User: I have a 67-residue minibinder for a phosphoesterase from Anaerococcus. How does it sit on the target?

Target: MKILITSDTHGSYGQISDLILSHGDFDLMLHAGDGVEDCKYIKYETGIDYYVVKGNNDFLSNEPYNKIIEIGNHKILLTHGHKEHVDSSLNELIEKAKTNSCDIAIFGHIHRYMEIKSSGLLILNPGSPFLPRDGVGSAMIMTINEDINIEKVLLD

Starting design: QPPRGFPPLTPAEIERYARIEARHRVRRGDNFPLSSDMLRLMADPDFAAAFARAYEQAKKENERRRR

Here is the predicted structure of the unmutated complex.
Amino acid sequence: MKILITSDTHGSYGQISDLILSHGDFDLMLHAGDGVEDCKYIKYETGIDYYVVKGNNDFLSNEPYNKIIEIGNHKILLTHGHKEHVDSSLNELIEKAKTNSCDIAIFGHIHRYMEIKSSGLLILNPGSPFLPRDGVGSAMIMTINEDINIEKVLLD
Amino acid sequence: QPPRGFPPLTPAEIERYARIEARHRVRRGDNFPLSSDMLRLMADPDFAAAFARAYEQAKKENERRRR
């Protein structure tokens, strides 16, 4: 199963749509917030199915702040991270993932790409196509087969 | 960190995101609606001007590729 992970598109989602169309083999998009409306337009343009959570700039959205998603043997916490104060520390995010028996935690908010393994938890941030704080726009491809494979995609 | 709305973009950021958006819209077609966040960016006259220039350039590039 091939999954596109993105976040914090803030209206600049065209590179994400182009990535989906050029690959043609994504099964699902996970969007970690600050782009709830963008996901609607990405789906219309590409047909991709998606999950999205409410970020701090998704003020009028009815999406929940977090979702638990089960894919194969994996349990994924999807959250924007602003409620877990990820600007200051990953501790609340890690605790929430463990409380929900998740082995993968995906977050956004800080516009920085991150891939961290900690005590059986895989902690992922896809970065952002818009105003990346680590200098280069990015997205993430997660492939779930026998193993989990993570690939960083650079955007321009 | 950008809280409510967008912070002022630098001239380089304006050119970058205006060009990215212009190229996307040339490929999509003119009638696709803008998101609320992109409408706010277009309200900035500098962004709108950069977009208009990038859009005309992207259209010319797209026509040459089709020939």

Expert: Binder F6, L9, Y17 and L41 gather around target F130 and L131. Helix 1 brings H24 and R28 to target E45 and R27 to target D18. The following loop covers target Y41, and helix 2 begins beside target H10 and E37. These structures, and every gain or loss discussed, are computational estimates, not measurements.

User: The first round changes G to Q at position 5, R to K at 27, R to T at 28 and D to E at 37. What happens?

Expert: It ranks lower, so the starting design stays. K27 keeps the salt bridge to target D18, and binder E37 still meets target H10. The short, neutral T28 loses the bridge to target E45, a likely cost.

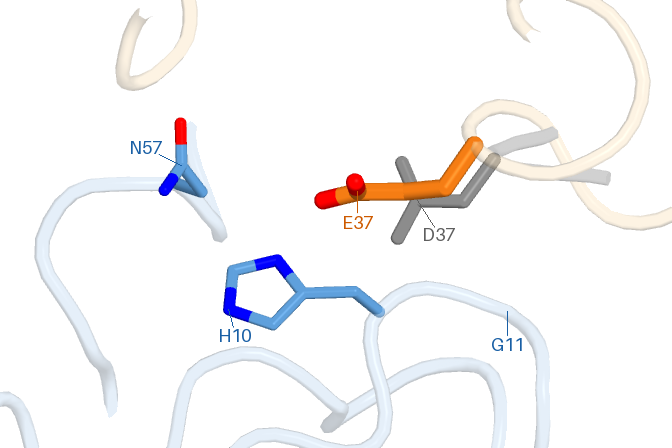
D to E at position 37 near target H10, G11 and N57, with the old side chain gray, the new orange and the target blue. Throughout, dashed lines are the polar contacts of just the one model drawn; the text counts only contacts that most of the models share.

User: What about I to V at position 20, E to Y at 21 and R to D at 28?

Expert: These helix 1 substitutions are predicted to impair binding severely. No reliable placement emerges, but D28 would put a negative charge beside target E45, suggesting repulsion.

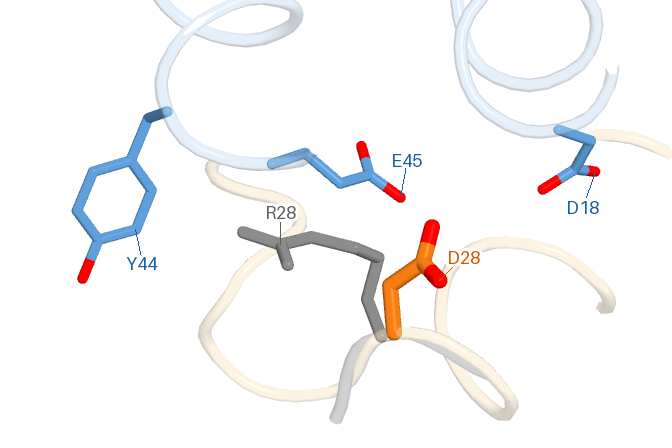
R to D at position 28, overlaid on the earlier pose, with target D18, Y44 and E45.

User: And F to W at position 6, Y to K at 17 and H to Y at 24?

Expert: The variant ranks far lower, and its position is uncertain. Lysine may not replace the aromatic packing against target F130 and L131, and tyrosine may crowd target G14.

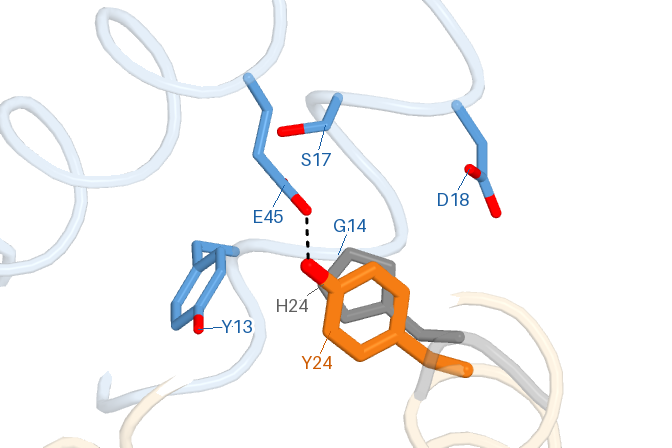
H to Y at position 24, with target Y13, G14 and E45.

User: H to L at position 24, F to H at 32 and L to F at 34?

Expert: This is expected to reduce affinity sharply. There is no dependable complex to inspect, though leucine cannot make histidine's hydrogen bond to target E45, and H32 would offer target Y41 and Y44 less hydrophobic surface.

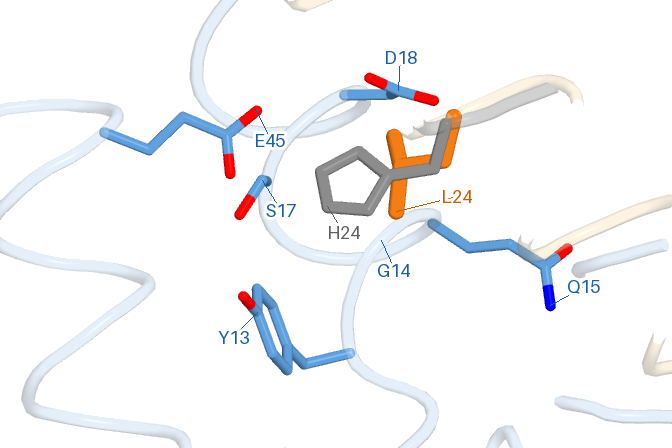
H to L at position 24, overlaid on the earlier pose, with target G14, D18 and E45.

User: P to V at position 33, D to M at 37 and M to R at 38?

Expert: That ranks much lower. The binder sits differently, with loop residue V33 against target Y13 and Y41, M37 reaching target F130 and L131, and R38 hydrogen-bonding to target S12. These added contacts do not explain the drop.

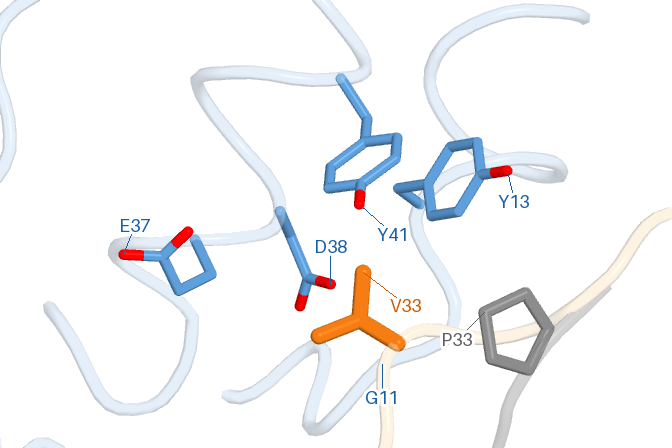
P to V at position 33, old binder overlaid on the new pose, with target G11, Y13 and Y41.

User: How about F to Y at position 6, R to Y at 16 and D to L at 37?

Expert: They are predicted to impair binding. Y16 hydrogen-bonds to target Q15 and L37 packs more broadly, but Y6 leaves target H10. The binder also shifts, and S36 loses its hydrogen bonds to target E37, perhaps outweighing the gains.

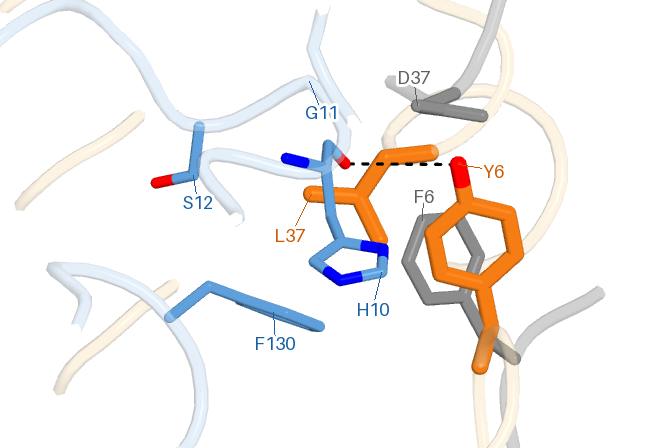
D to L at position 37 and F to Y at 6, with target H10, S12 and F130.

User: Y to Q at position 17, H to Q at 24 and S to P at 35?

Expert: This ranks higher and becomes the best design so far. In helix 1, Q17 stays against target F130 and moves its hydrogen bond from target L131 to S12, while Q24 switches from target E45 to D18. Serine met only target Y41, but P35 also reaches target G11, Y13 and E37. Its rigid ring may suit these tyrosines, though the three substitutions share the credit.

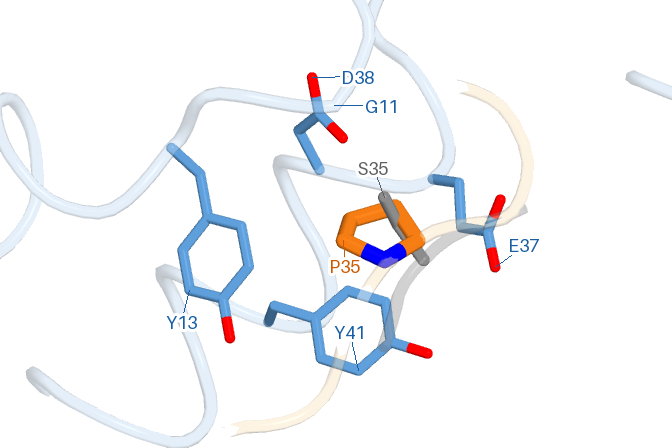
S to P at position 35, with target G11, Y13, E37 and Y41.

User: From there, F to Y at position 6, L to F at 9 and E to T at 21?

Expert: The combination is expected to reduce affinity. In the opening loop, F9 adds contact with target F130, but Y6 lets go of target H111 and L131. T21 loses the hydrogen bond to target S12, probably being too short.

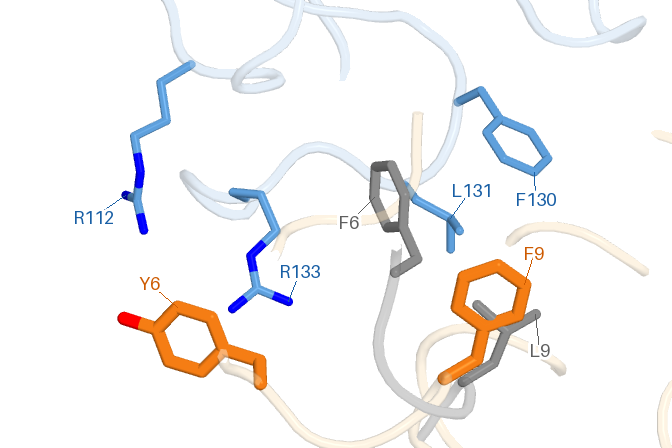
F to Y at position 6 and L to F at 9, old binder overlaid on the new pose, with target F130 and L131.

User: R to Y at position 28, P to V at 33 and L to E at 34?

Expert: It ranks far lower, with no convincing fit. R28 bridges target D18 and E45 in the best design so far, and neutral tyrosine presumably cannot replace that attraction.

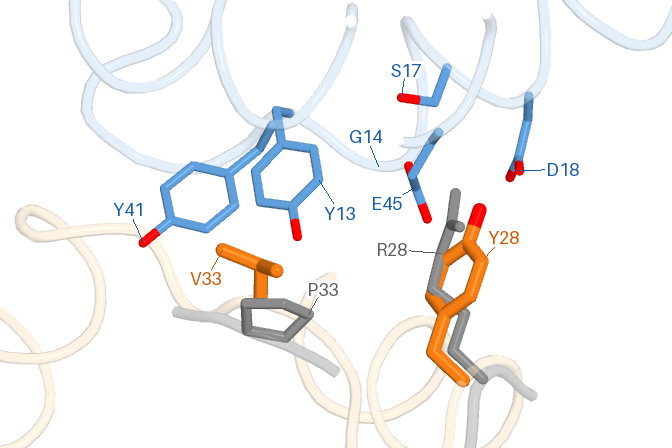
R to Y at position 28 and P to V at 33, overlaid on the earlier pose, with target D18, Y41 and E45.

User: R to F at position 4, R to F at 16 and R to Q at 28?

Expert: This is predicted to impair binding greatly. The placement is unresolved. Besides removing the charge at 28, the substitutions may disturb R16's hydrogen bond to the backbone of target P129.

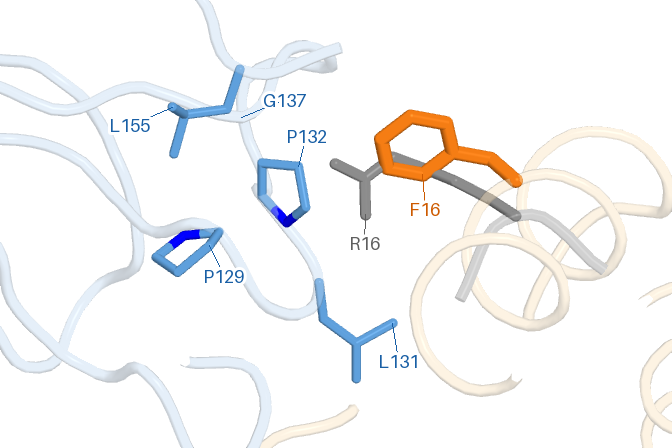
R to F at position 16, with target P129, L131 and P132.

User: P to K at position 33, D to N at 37 and L to I at 41?

Expert: That ranks lower. K33 still meets target Y13 and Y41, N37 target H10, and I41 target F130, so the contacts leave the decline unexplained.

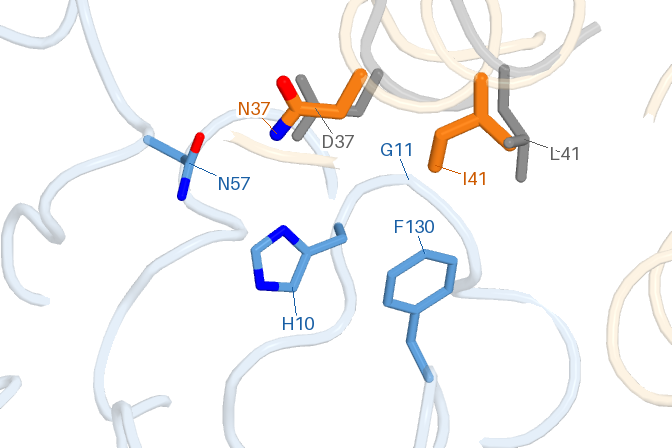
D to N at position 37 and L to I at 41, with target H10 and F130.

User: P to L at position 2, S to R at 36 and L to V at 41?

Expert: Together they are expected to enhance affinity, and all are kept. In helix 2, R36 retains the backbone hydrogen bond to target E37 and trades serine's side-chain bond for packing, while V41 stays against target F130. L2 only grazes the target, but nearby P3 gains target L131, and P7 and L9 gain target R133. That closer loop may help, as may positive charge near target E37.

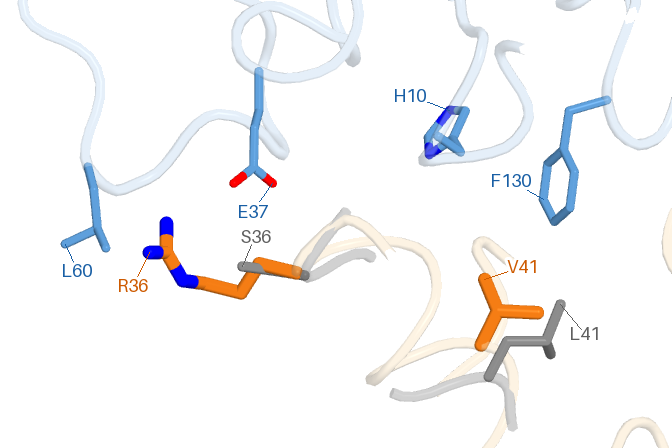
S to R at position 36 and L to V at 41, with target E37 and F130.

User: P to L at position 7, E to N at 13, I to V at 20 and F to M at 32?

Expert: The result ranks far below the best design so far. Target R133 loses its salt bridge from E13 and its backbone hydrogen bond from P7, which L7's packing apparently cannot offset. The binder shifts, P3 disengages, and M32 leaves target Y13 and G14 for Y41.

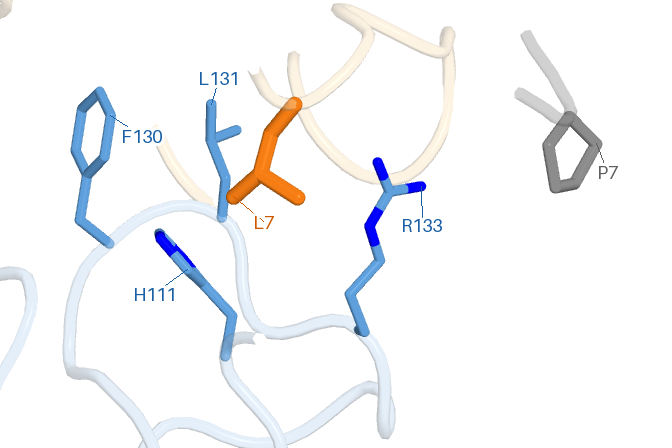
P to L at position 7, old binder overlaid on the new pose, with target H111, L131 and R133.

User: Q to A at position 17, I to V at 20, R to H at 36 and M to R at 38?

Expert: These are expected to reduce affinity greatly. Q17 by now hydrogen-bonds to the backbone of target P129 and L131, which alanine's side chain cannot do, and H36 loses target E37. R38 gains a salt bridge to target D38 in a shifted pose, seemingly too little compensation.

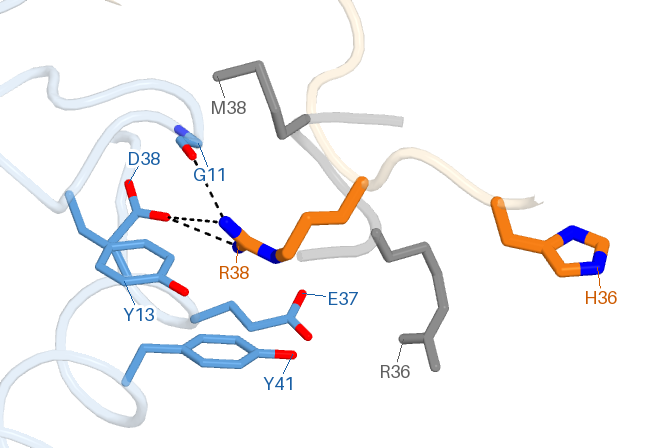
M to R at position 38 and R to H at 36, old binder overlaid on the new pose, with target E37 and D38.

User: N to D at position 31, F to W at 32, L to Q at 39 and N to E at 62?

Expert: This round is predicted to improve binding and is carried forward. In the loop, W32 preserves packing against target Y13 and G14 and adds hydrogen bonds to target Y13 and E45, tryptophan having a ring NH that phenylalanine lacks. The other three make no lasting target contact, though they could contribute indirectly.

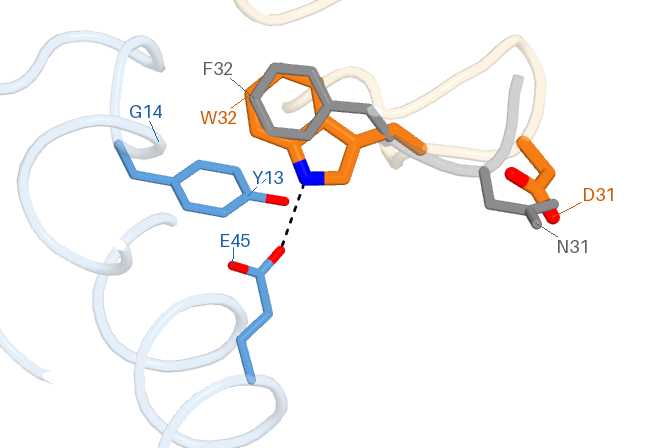
F to W at position 32 and N to D at 31, with target Y13, G14 and E45.

User: F to L at position 6, R to S at 16 and P to E at 35?

Expert: It ranks much lower. L6 meets target H111, and S16 loses only faint contacts. E35 keeps proline's neighbors but brings negative charge close to target D38, while R36 loses its backbone bond to target E37. Repulsion and a looser loop are plausible causes.

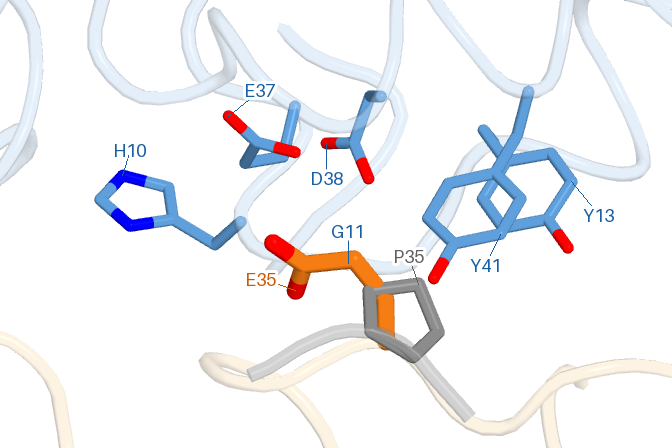
P to E at position 35, with target Y13, E37, D38 and Y41.

User: Which design is best overall, and what does this target want?

Expert: The design from the round introducing W32 ranks far higher than the start: QLPRGFPPLTPAEIERQARIEARQRVRRGDDWPLPRDMQRVMADPDFAAAFARAYEQAKKEEERRRR

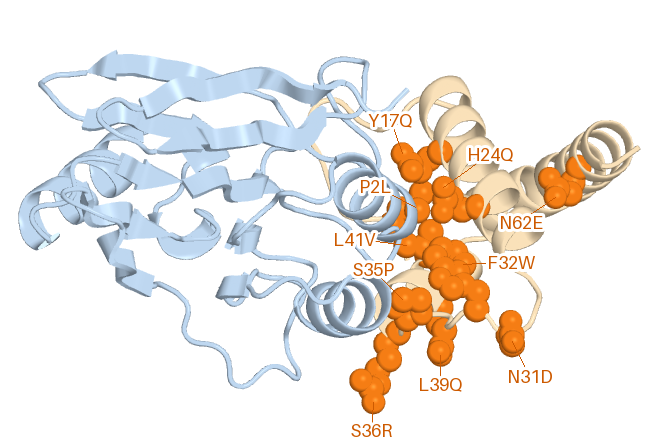
The final complex, target pale blue and binder pale orange, with side chains that differ from the start as orange spheres.

The predictions favor positive charges at binder positions 27 and 28, facing target D18 and E45, and a negative one at 13, facing target R133. Helix 1 also supplies polar side chains long enough to hydrogen-bond: Q17, E21 and Q24. Around target Y13 and Y41 they favor the rings of W32, P33 and P35, followed by R36 against target E37. Nonpolar P3, L9 and V41 cover the patch at target F130 and L131.

They disfavor variants that remove R28, put an acid at 35 or place arginine at 38. Because substitutions always come in groups, each single-position preference remains an inference.